The target was the DUF3870 domain-containing protein from Staphylococcus delphini.

Target sequence: MGENNTILVTGFAQLPKGTPLYELHRHIACVLEIDLETAIITDASFNFILSTTNQFLSSLVIGYCLHDGIVELSKTIQTKFISGEQKALIQSINACFDRYQYFLERSRQ

Starting nanobody, numbered sequentially along the chain: QVQLVESGGGLVQAGDSLRLSCAASGLTISKNVMGWFRQAPGREREFVASIGLAGNRHYGTDSVKGRFAISRDNAKNTMYLQMNSLKPEDTAVYYCAALVSRFSSGSSDYWGQGTQVTVSS

The two are predicted to dock like this:
């Protein structure tokens, strides 16, 4: 699609030792597709073990607007994702947000 | 085949309300980011409102926030835009859209053909 108005950003965060995912990957990975016109997340992928976990997290994140910052998204995750990996997940999303902000700054130059 | 069909537009006076509808076929609105956009003659298309998979809602400008409300009825596979306290500057063609993943689906976004809203003073 030559007129595609989205970008893909990645973010990583180290897991706390002693969580099951730490023994497998050491890091949480978050990949977001972002619509540049609206700053809305149109797709989201995570590297958790079970597909139901990844699907649930994607459904929370898809449709969120990054122009609002990530405070409300973080609150939603804190409320709905009760896990030892919660903080690392939020950090991986913060990394995606930071990379998106860096992209916007470079695009203005 | 995906089809989005807007309805509910018309000619109204300033201060009036309208409810726009977007009936979808070929896609499930609860599984997609759905949004409303508008375009006045000679102006660029403007984002109005969106609703995400979890039901979270976002509005494009402060001027529409508090006056407009996006919602959906999953049983009817229909999205709505309630527009209150309409002003002449709200005059535009209103489009519903489904914002899809281009990396996962390979598809472009889906758009309706639009419904005219005209607000006279």
């Amino acid at each position: 699609m030559g007129e595609n108005n989205t970008i893909l950003v990645t973010g990583f965060a180290q897991l706390p030792k002693g969580t099951p995912l730490y023994e497998l990957h050491r890091h949480i990975a978050c990949v977001l597709e972002i619509d540049l016109e609206t700053a809305i997340i149109t797709d989201a992928s995570f590297n958790f073990i079970l597909s139901t976990t990844n699907q649930f997290l994607s459904s929370l994140v898809i449709g969120y607007c990054l122009h609002d910052g990530i405070v409300e998204l973080s609150k939603t995750i804190q409320t709905k994702f009760i896990s030892g990996e919660q903080k690392a997940l939020i950090q991986s999303i913060n990394a995606c947000f930071d990379r998106y902000q860096y992209f916007l700054e470079r695009s203005r130059q | 085949q995906v089809q989005l069909v807007e309805s509910g537009g018309g000619l109204v006076q300033a201060g009036d309300s309208l409810r726009l509808s977007c009936a979808a076929s070929g896609l499930t609105i609860s599984k997609n980011v759905m949004g409303w956009f508008r375009q006045a003659p000679g102006r660029e298309r403007e984002f109005v409102a969106s609703i995400g998979l979890a039901g979270n809602r976002h509005y494009g400008t402060d001027s529409v926030k508090g006056r407009f409300a996006i919602s959906r009825d999953n049983a009817k596979n229909t999205m709505y835009l309630q527009m209150n306290s309409l002003k002449p500057e709200d005059t535009a063609v209103y489009y519903c859209a489904a914002l899809v993943s281009r990396f996962s689906s390979g598809s472009s976004d889906y758009w309706g053909q639009g419904t005219q809203v005209t607000v006279s003073s």

All structures and binding changes here were computed predictions, not laboratory measurements.

## Trial 1

We began with L99R, S101D, R102D and S108A in the binder's CDR3. Leu99 had grazed the target's Thr38, Ile40 and Thr42, Ser101 had hydrogen-bonded to its Glu33 and Asp43, and Arg102 had touched its Asn4 and Glu33. Ser108 had no regular partner.

With these edits, predicted affinity fell sharply, and no reliable pose emerged. Two new aspartates facing an acidic patch may have been repelled.

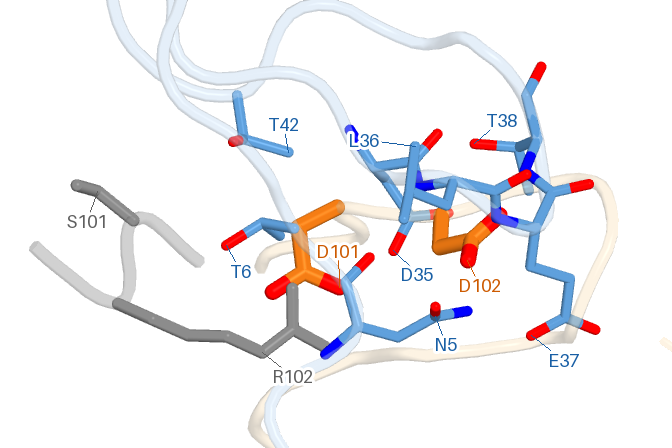
R102D and S101D, overlaid on the earlier pose near target Thr6, Asp35 and Thr42, with old side chains gray, new ones orange and target residues blue. Dashes in these pictures mark polar contacts in a single prediction; a bond that most other predictions lack is treated as absent in the text.

## Trial 2

Next came A54T in CDR2 and G106K in CDR3. Ala54 had brushed the target's Ser59 and Leu60, while Gly106 made no lasting contact.

The call was that predicted binding went far down. The binder found no dependable placement, and those sparse contacts did not explain why.

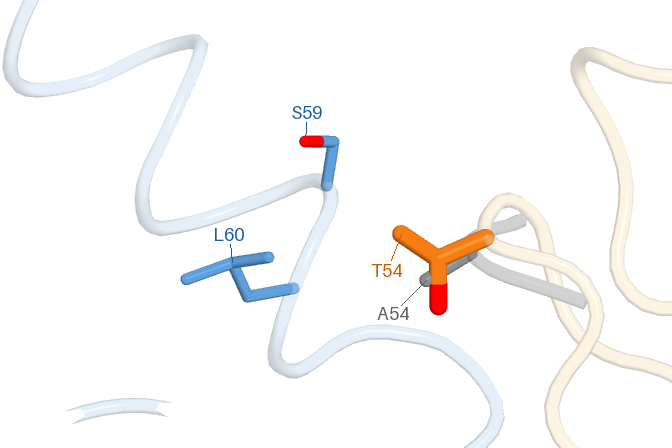
A54T, overlaid on the earlier pose beside target Ser59 and Leu60.

## Trial 3

S107E and D109N both changed CDR3. Ser107 had no steady partner, and Asp109 sat close to the target's Asp35, another negative charge.

Swapping these in left a much stronger predicted binder, which became the baseline. Glu107 stayed free, but Asn109 hydrogen-bonded to the target's Asp35 and Glu37. Replacing a repelled carboxylate with a neutral hydrogen-bond donor probably helped, though neither edit was tried alone.

The pose also shifted. The binder's Phe37 and Phe47 gained packing on target Ile40 and Cys65, respectively, and its Ser50 bonded to the target's Gly63 backbone. Binder Val33, Phe47 and Leu53 each gave up some earlier packing.

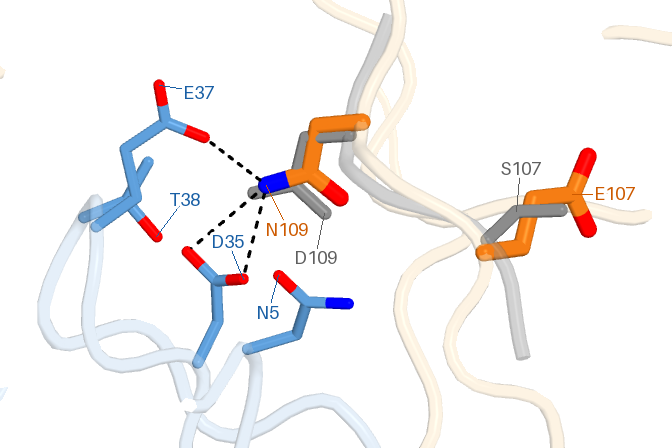
D109N and S107E near target Asp35 and Glu37, with the old binder overlaid on the new pose.

## Trial 4

This trial combined V33Q in CDR1, S50A in CDR2, and S101L and R102K in CDR3. Val33 had grazed the target's Ile40, Ile62 and Gly63, and Ser50 had bonded to that glycine's backbone. Ser101 and Arg102 lay lightly against the target around Glu33.

The variant was predicted to grip far less firmly than the baseline, and had no convincing pose. Losing Ser50's hydroxyl was one plausible cause.

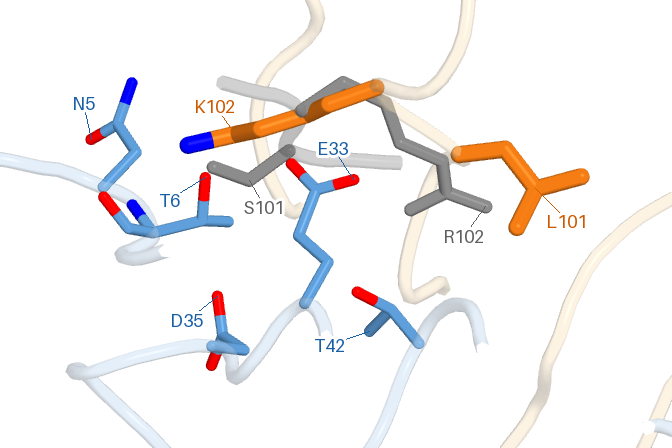
R102K and S101L, overlaid on the earlier pose near target Thr6, Glu33 and Thr42.

## Trial 5

Here the edits were H58T in CDR2 and F103Y, G106S and S108A in CDR3. His58 had bonded to the target's Ile62 backbone and packed against its Gly63 and Tyr64. Phe103 had made backbone hydrogen bonds to target Thr6 and Glu33; the other two had no steady contacts.

My read of the prediction was a large loss in affinity. Thr58 only skimmed the target's Gly63 and Cys65, and Tyr103 its Asp43. Losing anchors in both loops likely mattered.

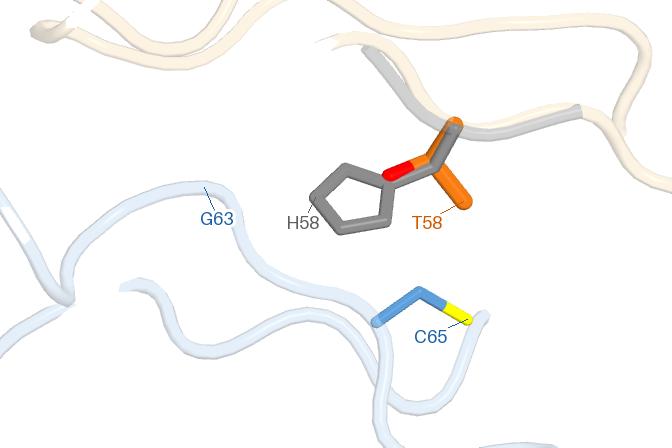
H58T near target Gly63 and Cys65, with the old binder overlaid on the new pose.

## Trial 6

S101R, G106R, E107P and S108R all fell in CDR3. Of the old residues, only Ser101 had touched the target, lightly, around Glu33 and Asp35.

For this set, predicted binding was about steady, and the baseline stayed. Arg101 grazed target Asp43 and Pro107 target Asn4, while binder Phe103 lost its backbone bond to target Glu33. The new arginines formed no salt bridges, perhaps explaining why positive charge brought no gain on this acidic surface.

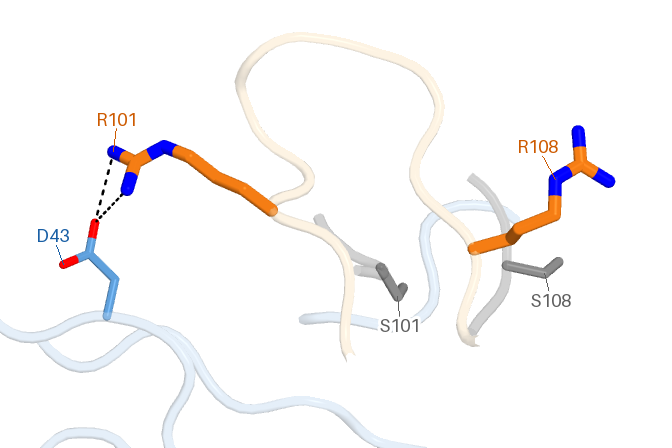
S101R and S108R with target Asp43, the old binder overlaid on the new pose.

## Trial 7

S101T and R102Y changed neighboring CDR3 residues that had both brushed the target's Thr6, Glu33 and Thr42.

With this pair, modelled affinity dropped steeply. Thr101 still made only light contact. Tyr102 gained a backbone bond to target Glu33 as binder Phe103 lost its own, suggesting the loop had been repositioned, though that hardly explained so large a drop.

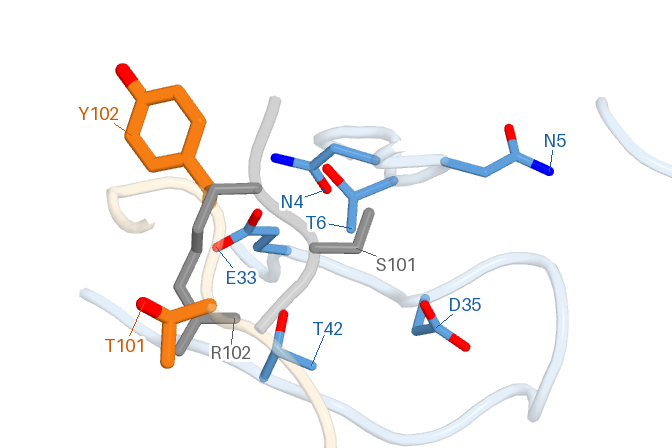
R102Y and S101T near target Thr6, Glu33 and Thr42.

## Trial 8

L53Y, N56G and H58Q in CDR2 came with G106P in CDR3. Asn56 had bonded to the target's backbone at Ser59 and Ile62, and His58 had held its Ile62 to Tyr64 stretch. Leu53 and Gly106 had no regular partners.

The computed verdict was that binding went far down, with no trustworthy pose. Replacing both of those hydrogen-bonding side chains may have loosened CDR2.

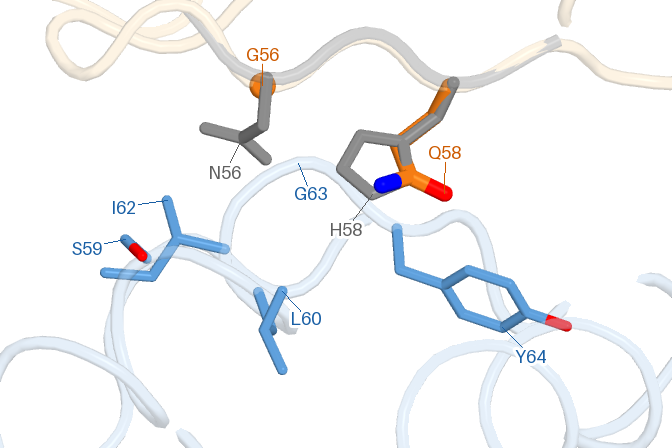
H58Q and N56G, overlaid on the earlier pose near target Ser59, Ile62 and Tyr64.

## Trial 9

G52T, N56S and H58S in CDR2 were joined by S101H in CDR3. Gly52 had grazed target Ile62, Asn56 and His58 had bonded to its backbone, and Ser101 had rested lightly near target Glu33.

These swaps left a much weaker predicted binder. Thr52 packed on the target's Ile62 and Gly63, but Ser56 and His101 had no steady contact, and Ser58 only brushed target Tyr64. The serines were probably too short to preserve the backbone bonds.

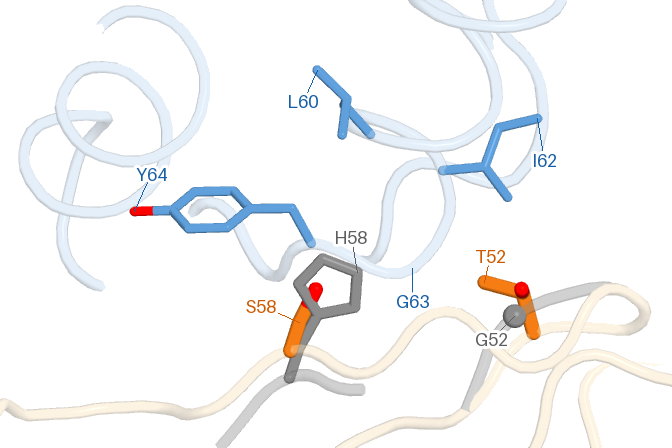
H58S and G52T near target Ile62, Gly63 and Tyr64.

## Trial 10

Next were G52K and N56P in CDR2, with R102L and S108D in CDR3. Gly52 had brushed target Ile62, Asn56 had bonded to the backbone there, and Arg102 had grazed target Glu33 and nearby threonines. Ser108 was free.

This binder was expected to hold far less firmly, and it found no reliable pose. Proline cannot donate a hydrogen bond, and CDR3 had become more negative beside an acidic surface; either could have contributed.

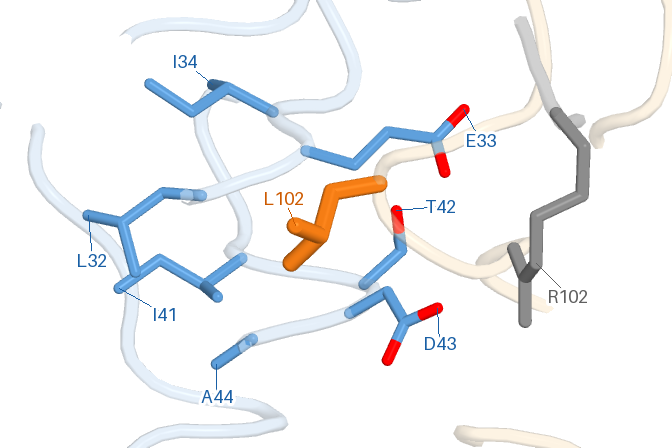
R102L, overlaid on the earlier pose near target Glu33, Thr42 and Asp43.

## Trial 11

N56G in CDR2 accompanied G106A, S108R and N109S in CDR3. Asn56 had bonded to the target's Ser59 and Ile62 backbone, and Asn109 to its Asp35 and Glu37. The other two lacked steady contacts.

I read the prediction as a large loss. Gly56 merely brushed target Ser59, Ser109 kept only the bond to target Asp35, and binder Phe103 lost its bond to target Glu33. The smaller residues apparently could not sustain the polar network.

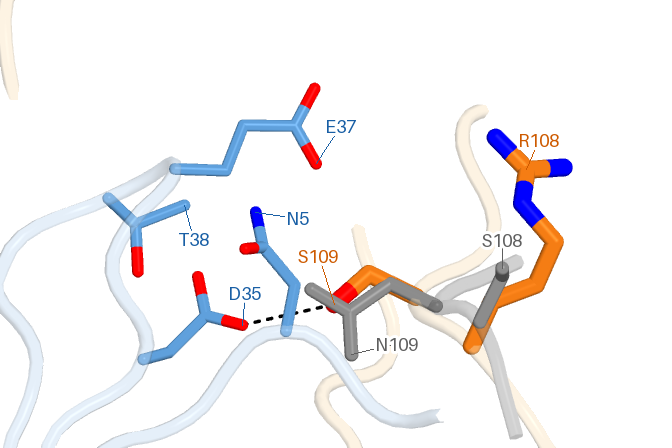
N109S and S108R near target Asp35 and Glu37.

## Trial 12

R102K, F103Y, S108A and N109G all altered CDR3. Arg102 had grazed target Glu33, Phe103 had made backbone bonds to it and target Thr6, and Asn109 had bridged target Asp35 and Glu37. Ser108 had no partner.

For this variant, computed binding was much lower. Lys102 and Tyr103 both made backbone bonds to target Glu33, and Lys102, Ala108 and the binder's Trp111 packed on the target's N-terminal residues. Those gains seemingly could not replace the bonds lost with Gly109.

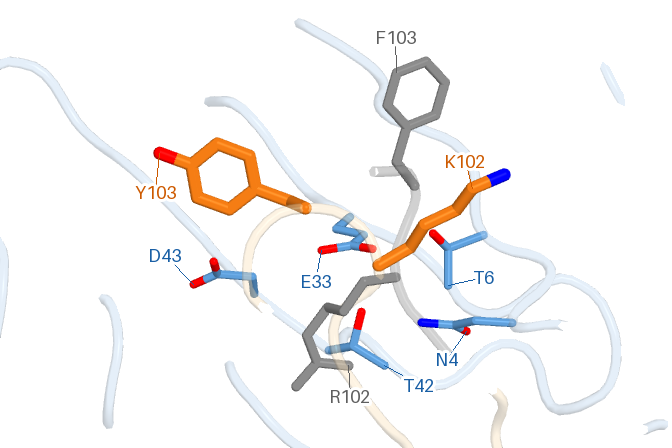
R102K and F103Y near target Asn4, Thr6 and Glu33.

## Trial 13

S50N and G52K both sat in CDR2, where Ser50 had bonded to the target's Gly63 backbone and Gly52 had grazed its Ile62.

Through these edits, predicted affinity fell a long way. Asn50 kept the bond, and Lys52 packed on target Ile62 and Gly63. But the pose shifted: despite some new CDR3 contacts, binder His58 lost its bond to target Ile62, and binder Asn109 its bond to target Glu37. The extra bulk may have pushed the binder out of position.

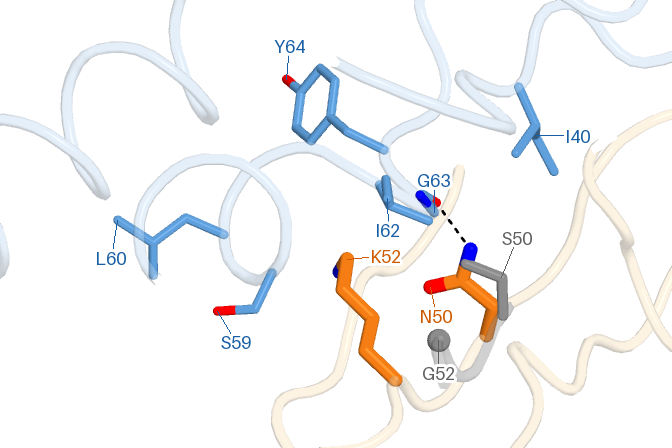
G52K and S50N near target Ile40, Ile62 and Gly63.

## Trial 14

R57T in CDR2 came with V100G, F103I and S108Q in CDR3. Only Phe103 had steady contacts, through backbone bonds to the target's Thr6 and Glu33.

This time the call was that predicted binding went up, and all four edits entered the baseline. Ile103 packed on target Glu33, Gln108 packed on target Glu3, and Gly100 brushed target Asn4, Thr6 and Thr42. Thr57 stayed free. Glycine's flexibility may have let CDR3 settle better, but no edit could be credited alone.

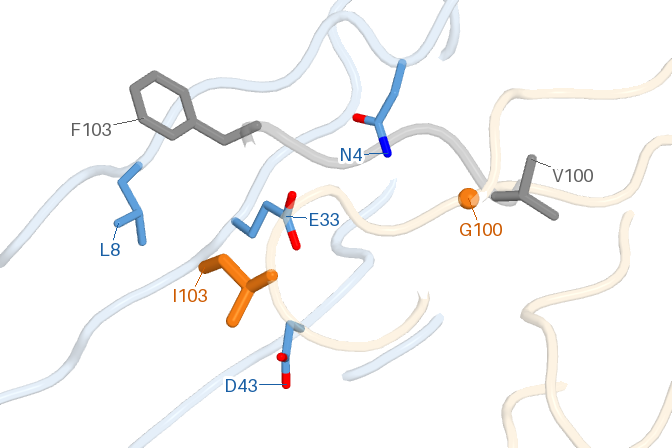
F103I and V100G near target Asn4, Leu8 and Glu33, with the old binder overlaid on the new pose.

## Trial 15

H58Y in CDR2 was paired with S101H in CDR3. His58 had held the target's Ile62 to Tyr64 stretch, and in the new baseline Ser101 hydrogen-bonded to target Glu33.

The swaps left a weaker predicted binder. Tyr58 bonded instead to the target's Leu60 backbone and packed on its Tyr64 and Leu73. His101 only grazed target Thr42, and binder Arg102 also lost its bond to target Glu33. Letting go of that glutamate may have outweighed the tyrosine's contacts.

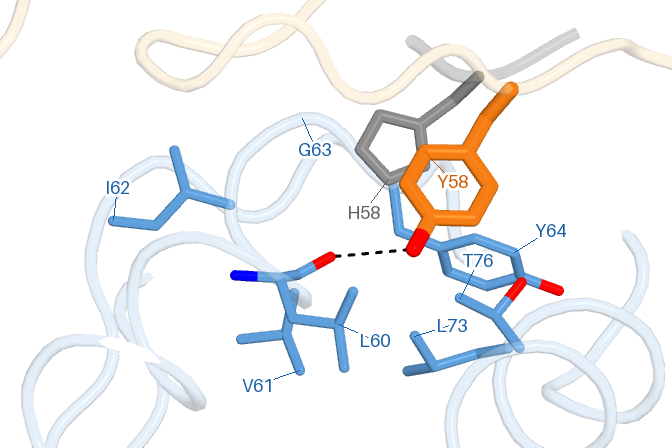
H58Y near target Leu60, Tyr64 and Leu73.

## Trial 16

L99W and S101N changed CDR3, where Leu99 had packed on the target's Thr38 and Ile40 and Ser101 had bonded to its Glu33.

The variant was modelled to grip less firmly. Trp99 spread onto target Asp35 and Thr42 and bonded to target Thr38. However, Asn101 lost contact, binder Arg102 released target Glu33, and binder Phe37 left target Ile40. The large ring may have gained its contacts at its neighbors' expense.

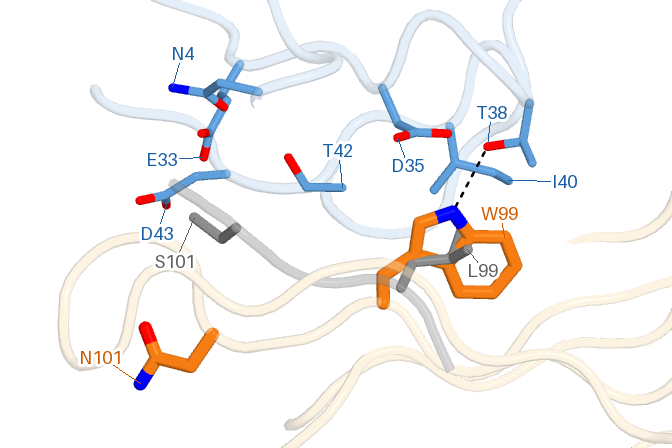
L99W and S101N near target Glu33, Thr38 and Ile40.

## Trial 17

S50A and H58Y in CDR2 came with G100N and S104G in CDR3. Ser50 and His58 had bonded to the target's backbone at Gly63 and Ile62, respectively. Gly100 had brushed target Asn4, Thr6 and Thr42, and Ser104 target Asp43.

My reading was a large predicted loss. Tyr58 still packed on target Gly63 and Tyr64, but both backbone bonds vanished, and neither new CDR3 residue held contact. Packing alone appeared insufficient to secure CDR2.

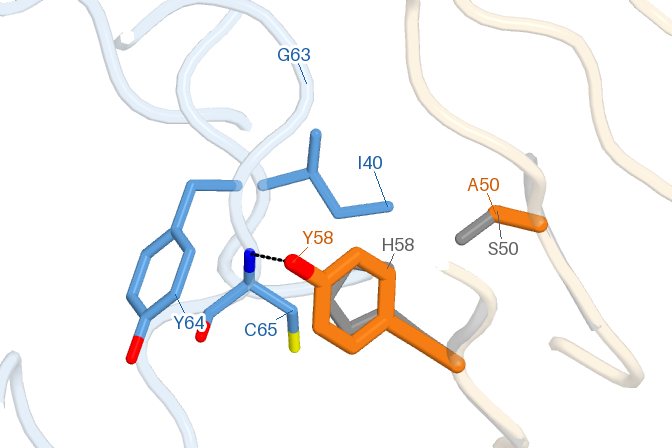
H58Y and S50A near target Ile40, Gly63 and Tyr64, with the old binder overlaid on the new pose.

## Trial 18

N56P and N109P put a proline into each of CDR2 and CDR3. Asn56 had packed on target Ser59, and Asn109 had bonded to target Asp35 and Glu37.

For this pair, predicted binding was far lower. Pro56 only grazed its old partner, and Pro109 packed on target Glu37 and Thr38 without hydrogen bonds. Binder residues 101 to 103 all lost their hold on target Glu33, suggesting a distorted loop.

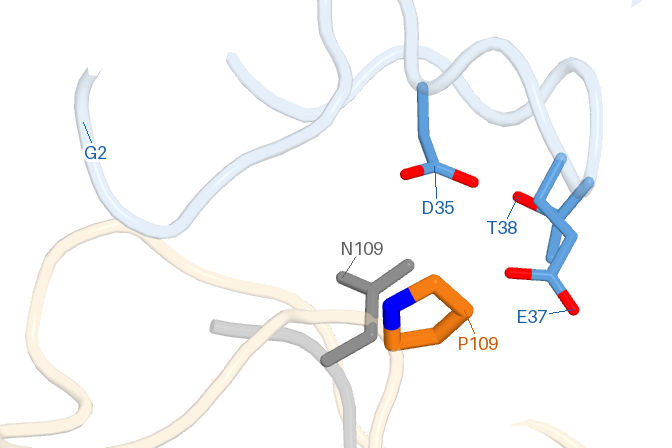
N109P near target Asp35, Glu37 and Thr38.

## Trial 19

S101Y and R102S replaced two CDR3 residues bonded to target Glu33, Arg102 through its backbone while also packing on target Asn4.

With these edits, computed affinity fell heavily. Neither new residue kept steady contact, binder Ile103 left target Glu33, and binder Glu107 came close to that like charge. The loop had probably slipped from its site.

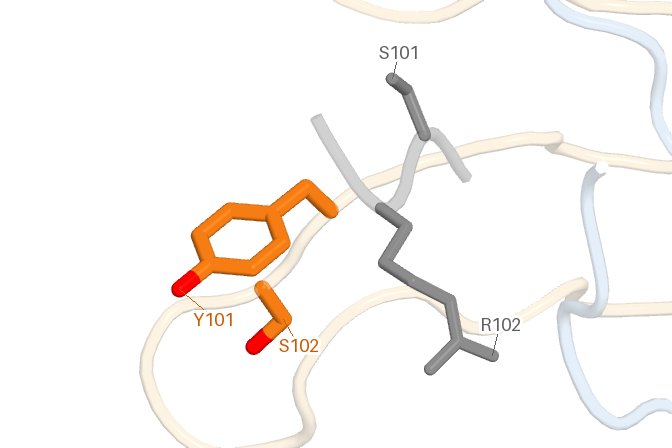
S101Y and R102S, with the old binder overlaid on the new pose and no target residue close enough to draw.

## The resulting design

The overall best came from trial 14 and carried R57T, V100G, F103I, S107E, S108Q and D109N. Its predicted binding was far better than the start's, with a confidently modelled interface.

Final sequence: QVQLVESGGGLVQAGDSLRLSCAASGLTISKNVMGWFRQAPGREREFVASIGLAGNTHYGTDSVKGRFAISRDNAKNTMYLQMNSLKPEDTAVYYCAALGSRISSGEQNYWGQGTQVTVSS

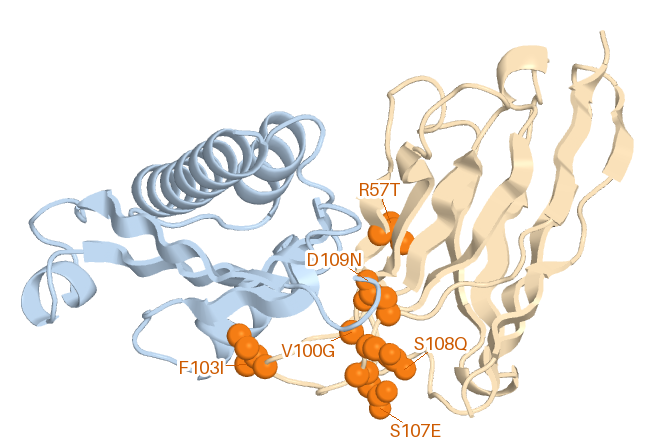
The final complex, with the target pale blue, the binder pale orange and side chains that differ from the start as orange spheres.

## What this target wanted

At the target's acidic patch, the predictions favored neutral hydrogen-bond donors: binder Asn109 for target Asp35 and Glu37, and binder Ser101 for target Glu33. The binder's Arg102 backbone and Ile103 side chain also held that glutamate, while its framework Trp111 engaged target Glu37.

Along the target's Ile62 to Tyr64 loop, they favored binder Ser50 and His58 bonding to the backbone, with a small Gly52 nearby and Asn56 against target Ser59. Between these regions, the binder's Phe37, Phe47 and Leu99 supplied hydrophobic cover for target Ile40, and its Lys65 added a peripheral salt bridge to target Glu72.

Because edits came in groups, these preferences remained inferences. The predictions argued against acidic side chains facing the target's carboxylates, bulk at binder position 52, proline at 56 or 109, and new packing bought at the cost of established hydrogen bonds.